Tuning a nanobody against a Lokiarchaeota NadR/Ttd14 protein

The target is a NadR/Ttd14 AAA domain-containing protein from a Candidatus Lokiarchaeota archaeon, possibly just one domain of it: MPLNKSVSLENTVQKKLSAFFKKDEKNYIKIGILGTHGTGKTTLGHTIMSYLKENHFIVGWVSEIVRDRPAAVNDLSAFLSQYWVLNSQINKEIERQSLNKVIVTDRTVLDNFAYAKRSAAKNSISKKDLKVLEHICKNWAHTYDVLFYTQITKNPIEDDNFRSTSQQYQLEIDRMIRNIINEWNIEVVELTGKYSERFDKVLETLNNNPKLNLKNR

The starting nanobody, numbered sequentially rather than by an antibody scheme: QVQLQESGGGLVQAGGSLRLSCAASERTDDGFVMGWFRQGPGKEREFAAAITSSDGSTYYADSVKGRFTISRDNDKNTVYLQMNSLKPDDTAVYYCAALPSDFAGFPHIPGEYDYWGQGTQVTVSS

Predicted starting complex, target first:
Amino acid sequence: MPLNKSVSLENTVQKKLSAFFKKDEKNYIKIGILGTHGTGKTTLGHTIMSYLKENHFIVGWVSEIVRDRPAAVNDLSAFLSQYWVLNSQINKEIERQSLNKVIVTDRTVLDNFAYAKRSAAKNSISKKDLKVLEHICKNWAHTYDVLFYTQITKNPIEDDNFRSTSQQYQLEIDRMIRNIINEWNIEVVELTGKYSERFDKVLETLNNNPKLNLKNR
Amino acid sequence: QVQLQESGGGLVQAGGSLRLSCAASERTDDGFVMGWFRQGPGKEREFAAAITSSDGSTYYADSVKGRFTISRDNDKNTVYLQMNSLKPDDTAVYYCAALPSDFAGFPHIPGEYDYWGQGTQVTVSS
């Protein structure tokens, strides 16, 4: 058999596949900010945006998706509602990735999945449907280059019996986010303490990132 | 824990109006989604309306849009449901519900709400 012709065809196919994957190769840096509500994610995100813009990056912002939801979602099942929010998050991230060198997201697919896990725990979503969302979120989570985890700034209450209803819910979501980080073995930069300490950690992280090259500016 | 108390139900003729009130035992002007649900005879509980505390965004089921208006009075920790142009199909027990979250992605799903009132009967006669 003339193996040179067969090998040449396979090499041509491999070159076309490699070119296809290079078209999809990442040419952006994506910074995700995750954490339960009331931890200052939006303020931190705007501060990061300002810092990067002052350093001459083209920076895109992904705002919290649920605030832009259309009225038609109000008639969807729990699963389809979660699916819509998740896909809208991903679509907005894709749009920003095509236009910007750096993207900053207010919440991440890990945040979306934490709320989906809560819905499943309350029997609003089946275990089968939760696994569909998990596969999407777990695979998409690898697209974040840096994940800042904004923790609760207050000292956690040692006795839950004295916490307000809003504080109890905040802690529940935080616990679900922590479990996702551990279960998926996701590396995060943990942000604790007062705002100045958090931003110092953010600056340290960004300035040490070789793709941003901020030390030589 | 927040406790919810509905009031304002009753008997009304078709085409009439009622205003339901839901008083909360603690402040709901920070980090809450407040909702109204209803359960008609032989039916499952269904979404009617919701309002967020963060920006005052409102959400309505298609069956009540344009006829019902949800609002709140933060000073009184009270949420209202103004029901106009009432129909016999609006006959139901109306429930107030609270979700302690500024994440209002699913205000129409009853299972997402943590706290529920006891309900108030609304009966619309033909």

All structures and binding outcomes here are computed predictions, not laboratory measurements.

What happens if the starting design, our first parent, takes D102H and H108L in CDR3? Asp102 rests against the target's His37. His108 lies on the target's Val73 and Asn74, hydrogen bonding to Ser81 and the backbone of Val73 and Leu76.

Result: Predicted affinity decreases, and the candidate has no reliable pose. Leucine cannot make histidine's side-chain hydrogen bonds, though either mutation could be responsible.

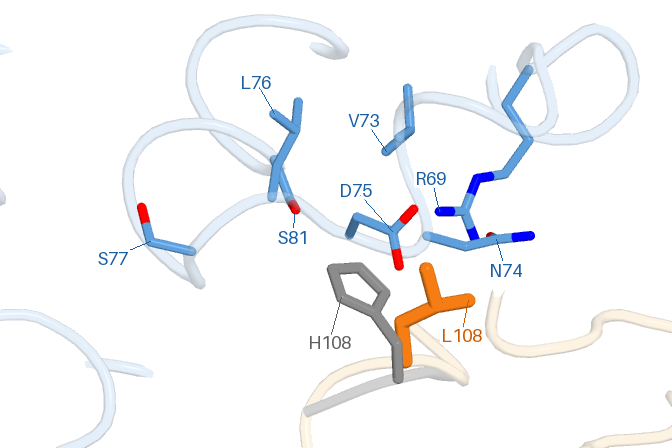
H108L laid onto the parent's pose near the target's Val73, Leu76 and Ser81, with the old side chain gray, the new one orange and target residues blue. Only one of the repeated predictions is pictured each time, with dashes for its possible hydrogen bonds; some don't hold up in repeat predictions, and the text doesn't count them.

How about D102E alone, which lengthens the acid lying against the target's His37?

Result: Predicted affinity holds steady, so the parent stays. Glu102 only grazes the target's Val66 and Arg69, while the binder's Phe103 picks up His37. Aspartate seems dispensable here.

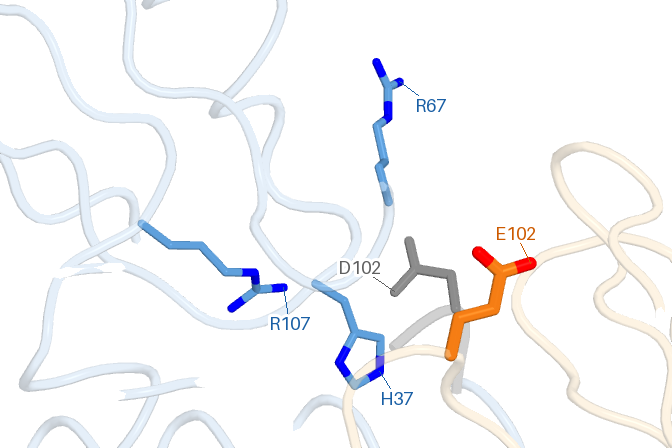
D102E with the target's His37, Arg67 and Arg107.

What do F32L and F103N do together? Phe32 in CDR1 touches the target's Thr165, and Phe103 in CDR3 packs against its Val66 and Tyr115.

Result: There is little change in predicted affinity, and neither mutation is kept. Leu32 makes no lasting contact, while Asn103 settles against the target's His37, perhaps offsetting the lost ring.

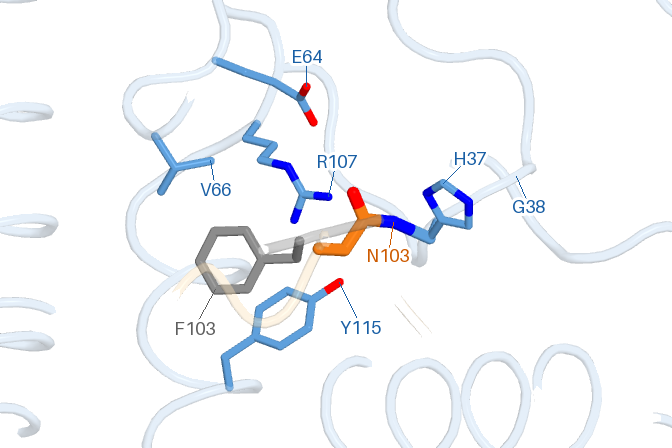
F103N with the target's His37, Val66 and Tyr115.

What if H108M alone replaces the histidine bonded to the target's Val73, Leu76 and Ser81?

Result: Predicted affinity decreases sharply, leaving no trustworthy pose. Methionine can fill space, but this site probably needs the polar ring to pair with exposed backbone.

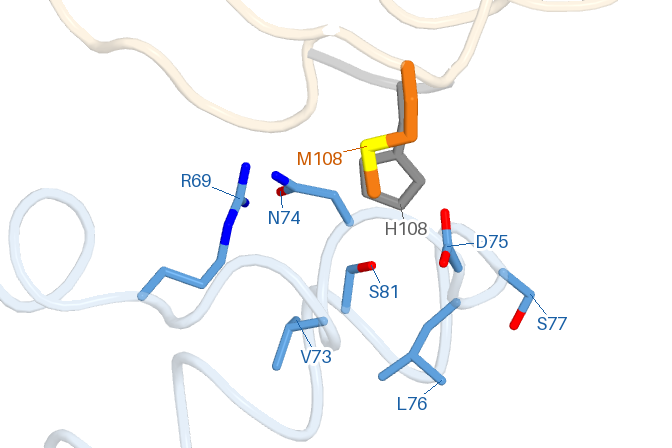
H108M with the target's Val73, Asn74, Leu76 and Ser81.

How does the nanobody respond to F32H with P107T? Phe32 sits on the target's Thr165, and Pro107 in CDR3 on its Arg69.

Result: This candidate decreases predicted affinity. His32 just brushes the target's Ser166. Thr107 hydrogen bonds to Arg69, but the binder's Phe106 leaves the target's Ser81 and Val85. Proline may have been holding the loop in shape, though its role is not isolated.

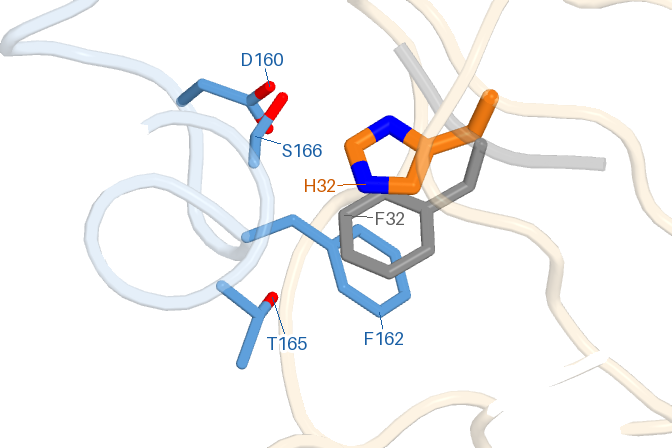
F32H with the target's Phe162, Thr165 and Ser166.

What about F103G, which removes the ring lying on the target's Val66 and Tyr115?

Result: Predicted affinity decreases. Gly103 hardly reaches the target's Glu64, Val66 and Arg67, although the binder's Ala104 takes over contact with Tyr115. Since the asparagine candidate held level, having no side chain, or a floppier backbone, may be the problem.

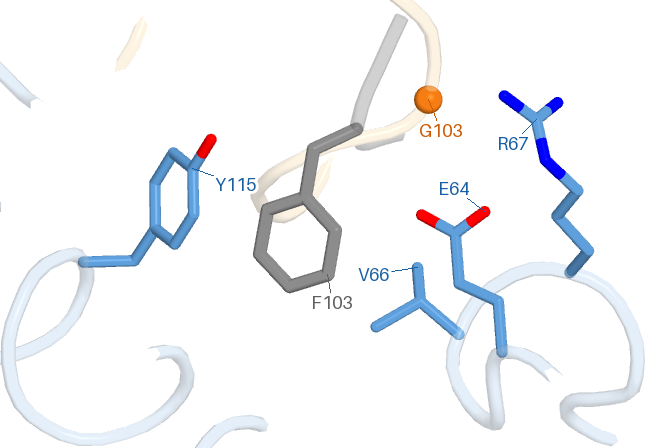
F103G with the target's Glu64, Val66, Arg67 and Tyr115.

What follows from E26S and D102F? Glu26 in CDR1 hydrogen bonds to the target's Thr165, and Asp102 touches its His37.

Result: Predicted affinity is essentially unchanged, and the parent stands. Neither new residue keeps a steady contact, suggesting that both old acids contribute little.

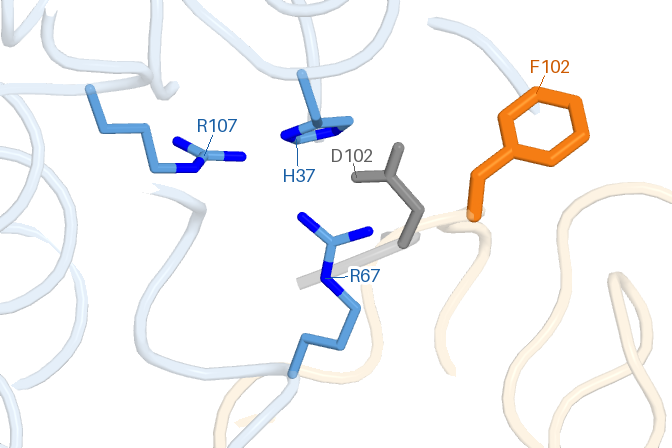
D102F with the target's His37, Arg67 and Arg107.

What if two glycines gain side chains, through G31L and G105W? Gly31 in CDR1 has no steady contact, and Gly105 in CDR3 skims the target's Val66 and Arg69.

Result: Predicted affinity increases greatly, and this candidate becomes the parent. Trp105 packs against the target's Arg69 and hydrogen bonds to it through the backbone, while Leu31 stays off the interface. The large ring probably fills unused space, outweighing lost salt bridges to the target's Arg67 and Arg118, though neither mutation is tested alone.

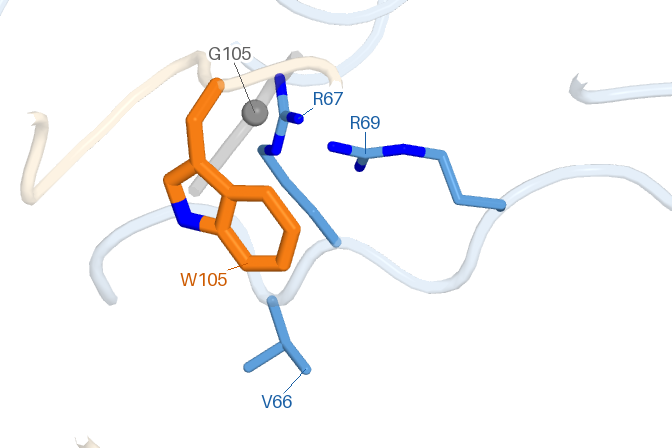
G105W with the target's Val66, Arg67 and Arg69.

How does this parent take F32I and F103L? Phe32 now has no steady contact, while Phe103 packs among the target's Glu64, Arg107, Asn112 and Tyr115.

Result: Predicted affinity decreases. Ile32 stays clear of the target, and Leu103 retains only Tyr115. In this parent, leucine may not span the space a flat ring covers.

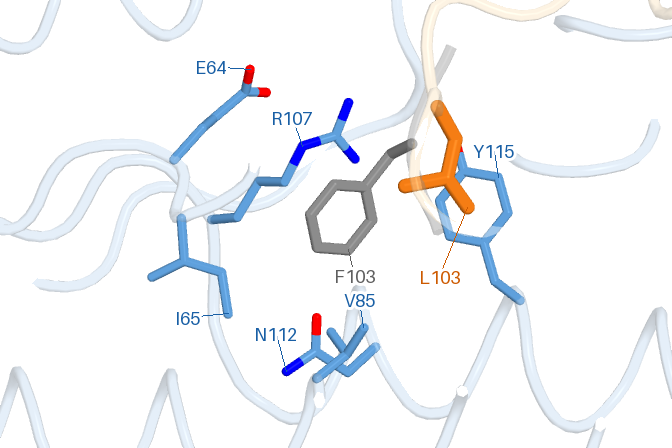
F103L with the target's Glu64, Arg107, Asn112 and Tyr115.

And D30S with F103A? Asp30 in CDR1 grazes the target's Ser166, and Phe103 occupies that same site beside its Tyr115.

Result: The decrease in predicted affinity is large, with no dependable pose. A methyl group probably leaves the ring's space empty, although D30S may contribute.

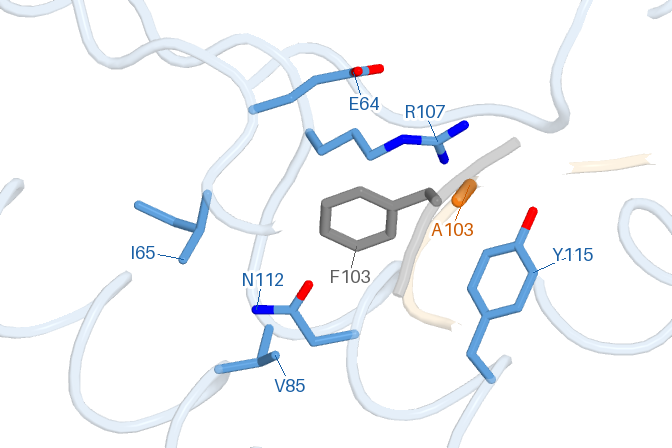
F103A with the target's Glu64, Arg107, Asn112 and Tyr115.

What does F106K do in CDR3, where Phe106 lies across the target's Arg69, Ser81, Gln82 and Val85?

Result: Predicted affinity decreases steeply, and no convincing pose emerges. Lysine likely fails to replace the ring's packing, and it brings positive charge near the target's arginine.

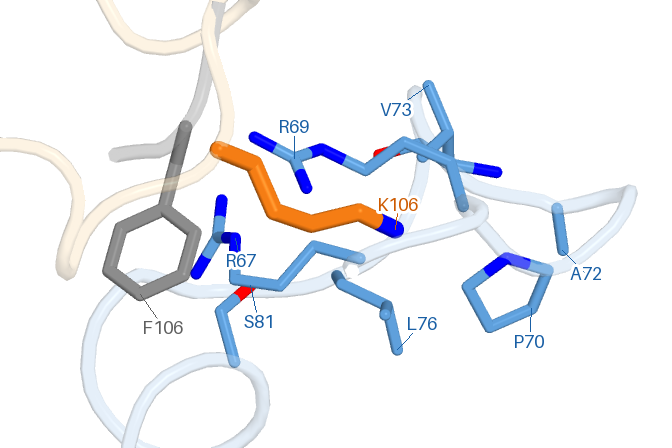
F106K laid onto the parent's pose near the target's Arg67, Arg69 and Ser81.

What about I109T, at the CDR3 isoleucine resting on the target's Ala78?

Result: A large decrease in predicted affinity follows. Thr109 makes only glancing contact with the target's Leu76 and Ala78. Shorter and more polar, it apparently cannot cover this small hydrophobic patch.

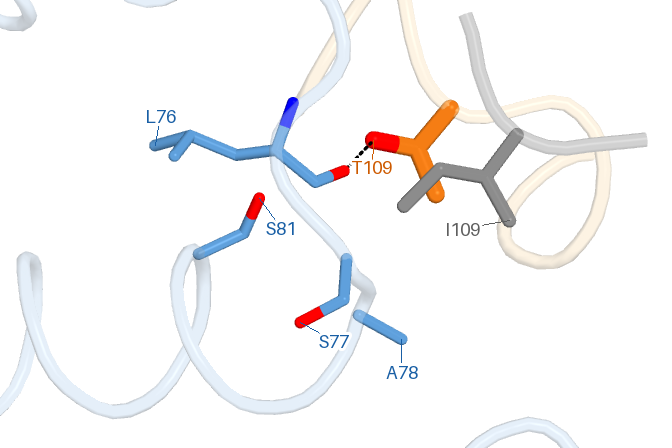
I109T with the target's Leu76, Ser77 and Ala78.

How do A104E and H108N fare in CDR3? Ala104 touches the target's Tyr115, and His108 packs on its Val73 and Asn74 while bonding to the backbone of Val73 and Leu76.

Result: Predicted affinity decreases substantially. Glu104 scarcely meets the target's Val66 and Arg69. Asn108 bonds to the backbone of Asn74 and Leu76 but loses Val73. Hydrogen bonding without the ring may be insufficient, or the new charge at 104 may be costly.

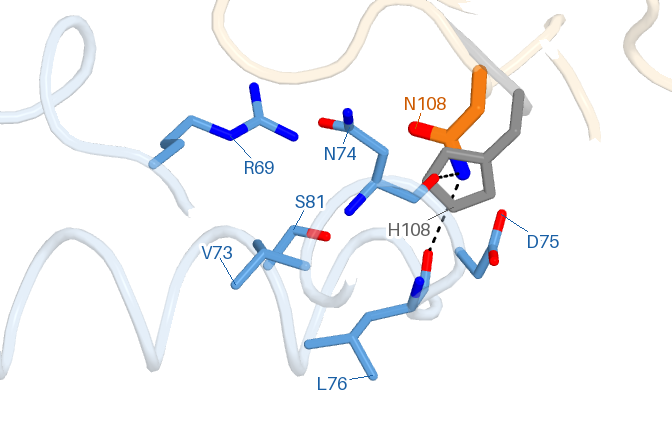
H108N with the target's Val73, Asn74 and Leu76.

What happens with V33T, at a CDR1 position that has no steady target contact?

Result: Predicted affinity increases, making this the new parent. Thr33 also stays off the target, but in CDR3, His108 gains a hydrogen bond to the target's Arg69, Ile109 reaches Ser77, and Glu112 regains its salt bridge with Arg118. The effect is presumably indirect, perhaps through how CDR3 is seated.

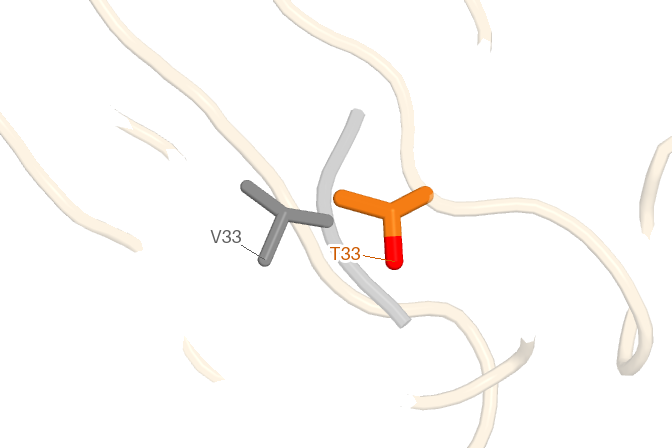
V33T, with no target residue close enough to be drawn.

What do D30S and F103N do on this background? Asp30 has no lasting contact, and Phe103 now packs on the target's His37, Arg67 and Tyr115.

Result: Predicted affinity decreases heavily. Ser30 remains uninvolved, Asn103 only brushes the target's His37, Glu64 and Arg107, and the binder's Trp105 loses hydrogen bonds to Gln82 and Tyr169. F103N was tolerated earlier alongside F32L, so the ring may matter more beside Trp105, or D30S may carry its own cost.

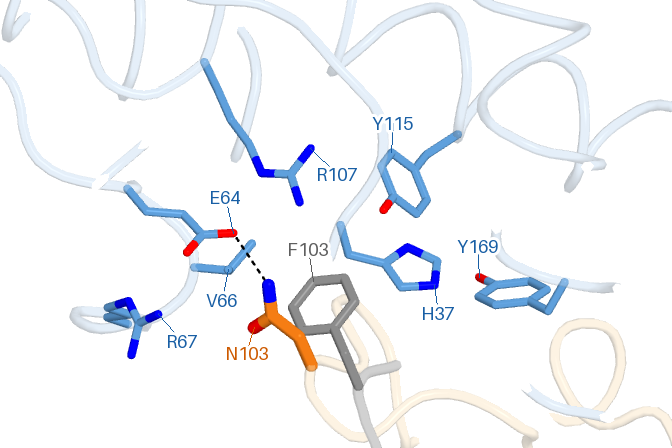
F103N with the target's His37, Glu64, Arg107 and Tyr115.

What about D30F with G111K? Asp30 is off the interface, and Gly111 in CDR3 lightly touches the target's Arg118, Lys122 and Ser124.

Result: The pair decreases predicted affinity. Phe30 finds no partner. Lys111 hydrogen bonds to the backbone of the target's Asn123, but the binder's Phe106 slips off Val66, Ser81 and Val85. Losing glycine may reshape the loop, and lysine may suit its positively charged neighbours poorly.

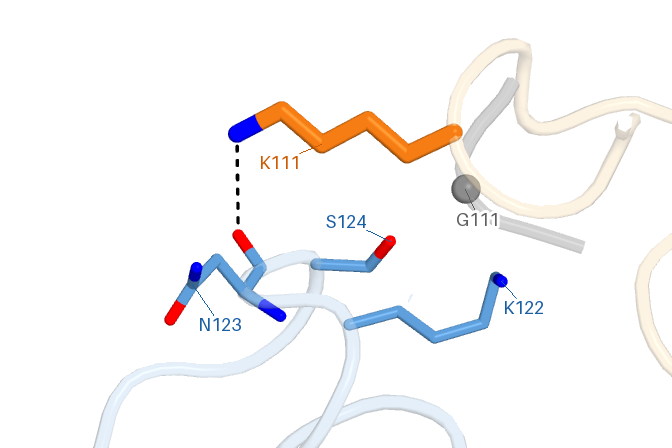
G111K with the target's Lys122, Asn123 and Ser124.

How does the parent respond to D29E and S101E? Asp29 in CDR1 has no steady contact, and Ser101 in CDR3 rests on the target's Tyr169.

Result: Predicted affinity decreases by a wide margin. Glu29 stays clear, while Glu101 packs on the target's His37 and hydrogen bonds to its Tyr115 and Tyr169. However, the binder's Phe103 loses His37 and Tyr115, so the glutamate may be displacing a more valuable ring.

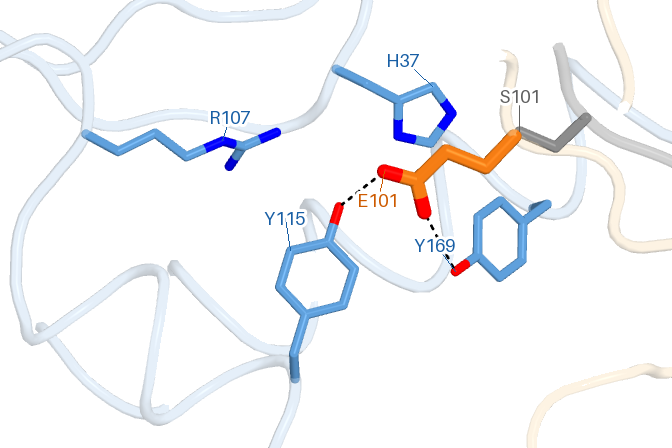
S101E with the target's His37, Tyr115 and Tyr169.

The best design carries G31L, V33T and G105W, and its predicted affinity is far above that of the start: QVQLQESGGGLVQAGGSLRLSCAASERTDDLFTMGWFRQGPGKEREFAAAITSSDGSTYYADSVKGRFTISRDNDKNTVYLQMNSLKPDDTAVYYCAALPSDFAWFPHIPGEYDYWGQGTQVTVSS

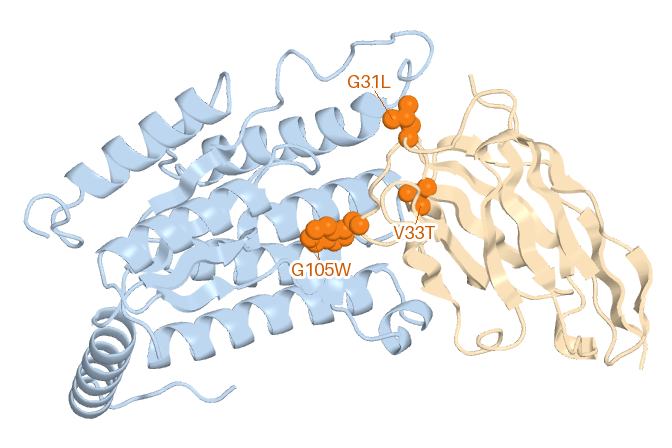
The final complex, with the target pale blue, the binder pale orange and the side chains that differ from the start as orange spheres.

For this target, the predictions favor an interface carried by an aromatic stretch of CDR3. In the confidently modelled final complex, Phe103 lies on the target's His37, Arg67 and Tyr115. Trp105 packs against its Val66, Arg107, Asn112 and Tyr115, and Phe106 covers its Val66, Ser81, Gln82 and Val85. Position 108 favors histidine, which combines packing with hydrogen bonds to the target's Val73 and Leu76 backbone, and 109 favors a hydrophobic side chain over Ala78. The binder's Glu112 and Asp114 supply negative charge for the target's Arg118, while threonine at 33 seems to help from behind the interface.

The predictions argue against shrinking the ring at 103 once Trp105 is present, putting lysine at 106, replacing His108 or making 109 smaller and polar. With less certainty, because those mutations come in pairs, they also favor keeping Pro107 and leaving 101, 104 and 111 small and uncharged. A new hydrogen bond is no bargain here if it comes at the expense of aromatic packing.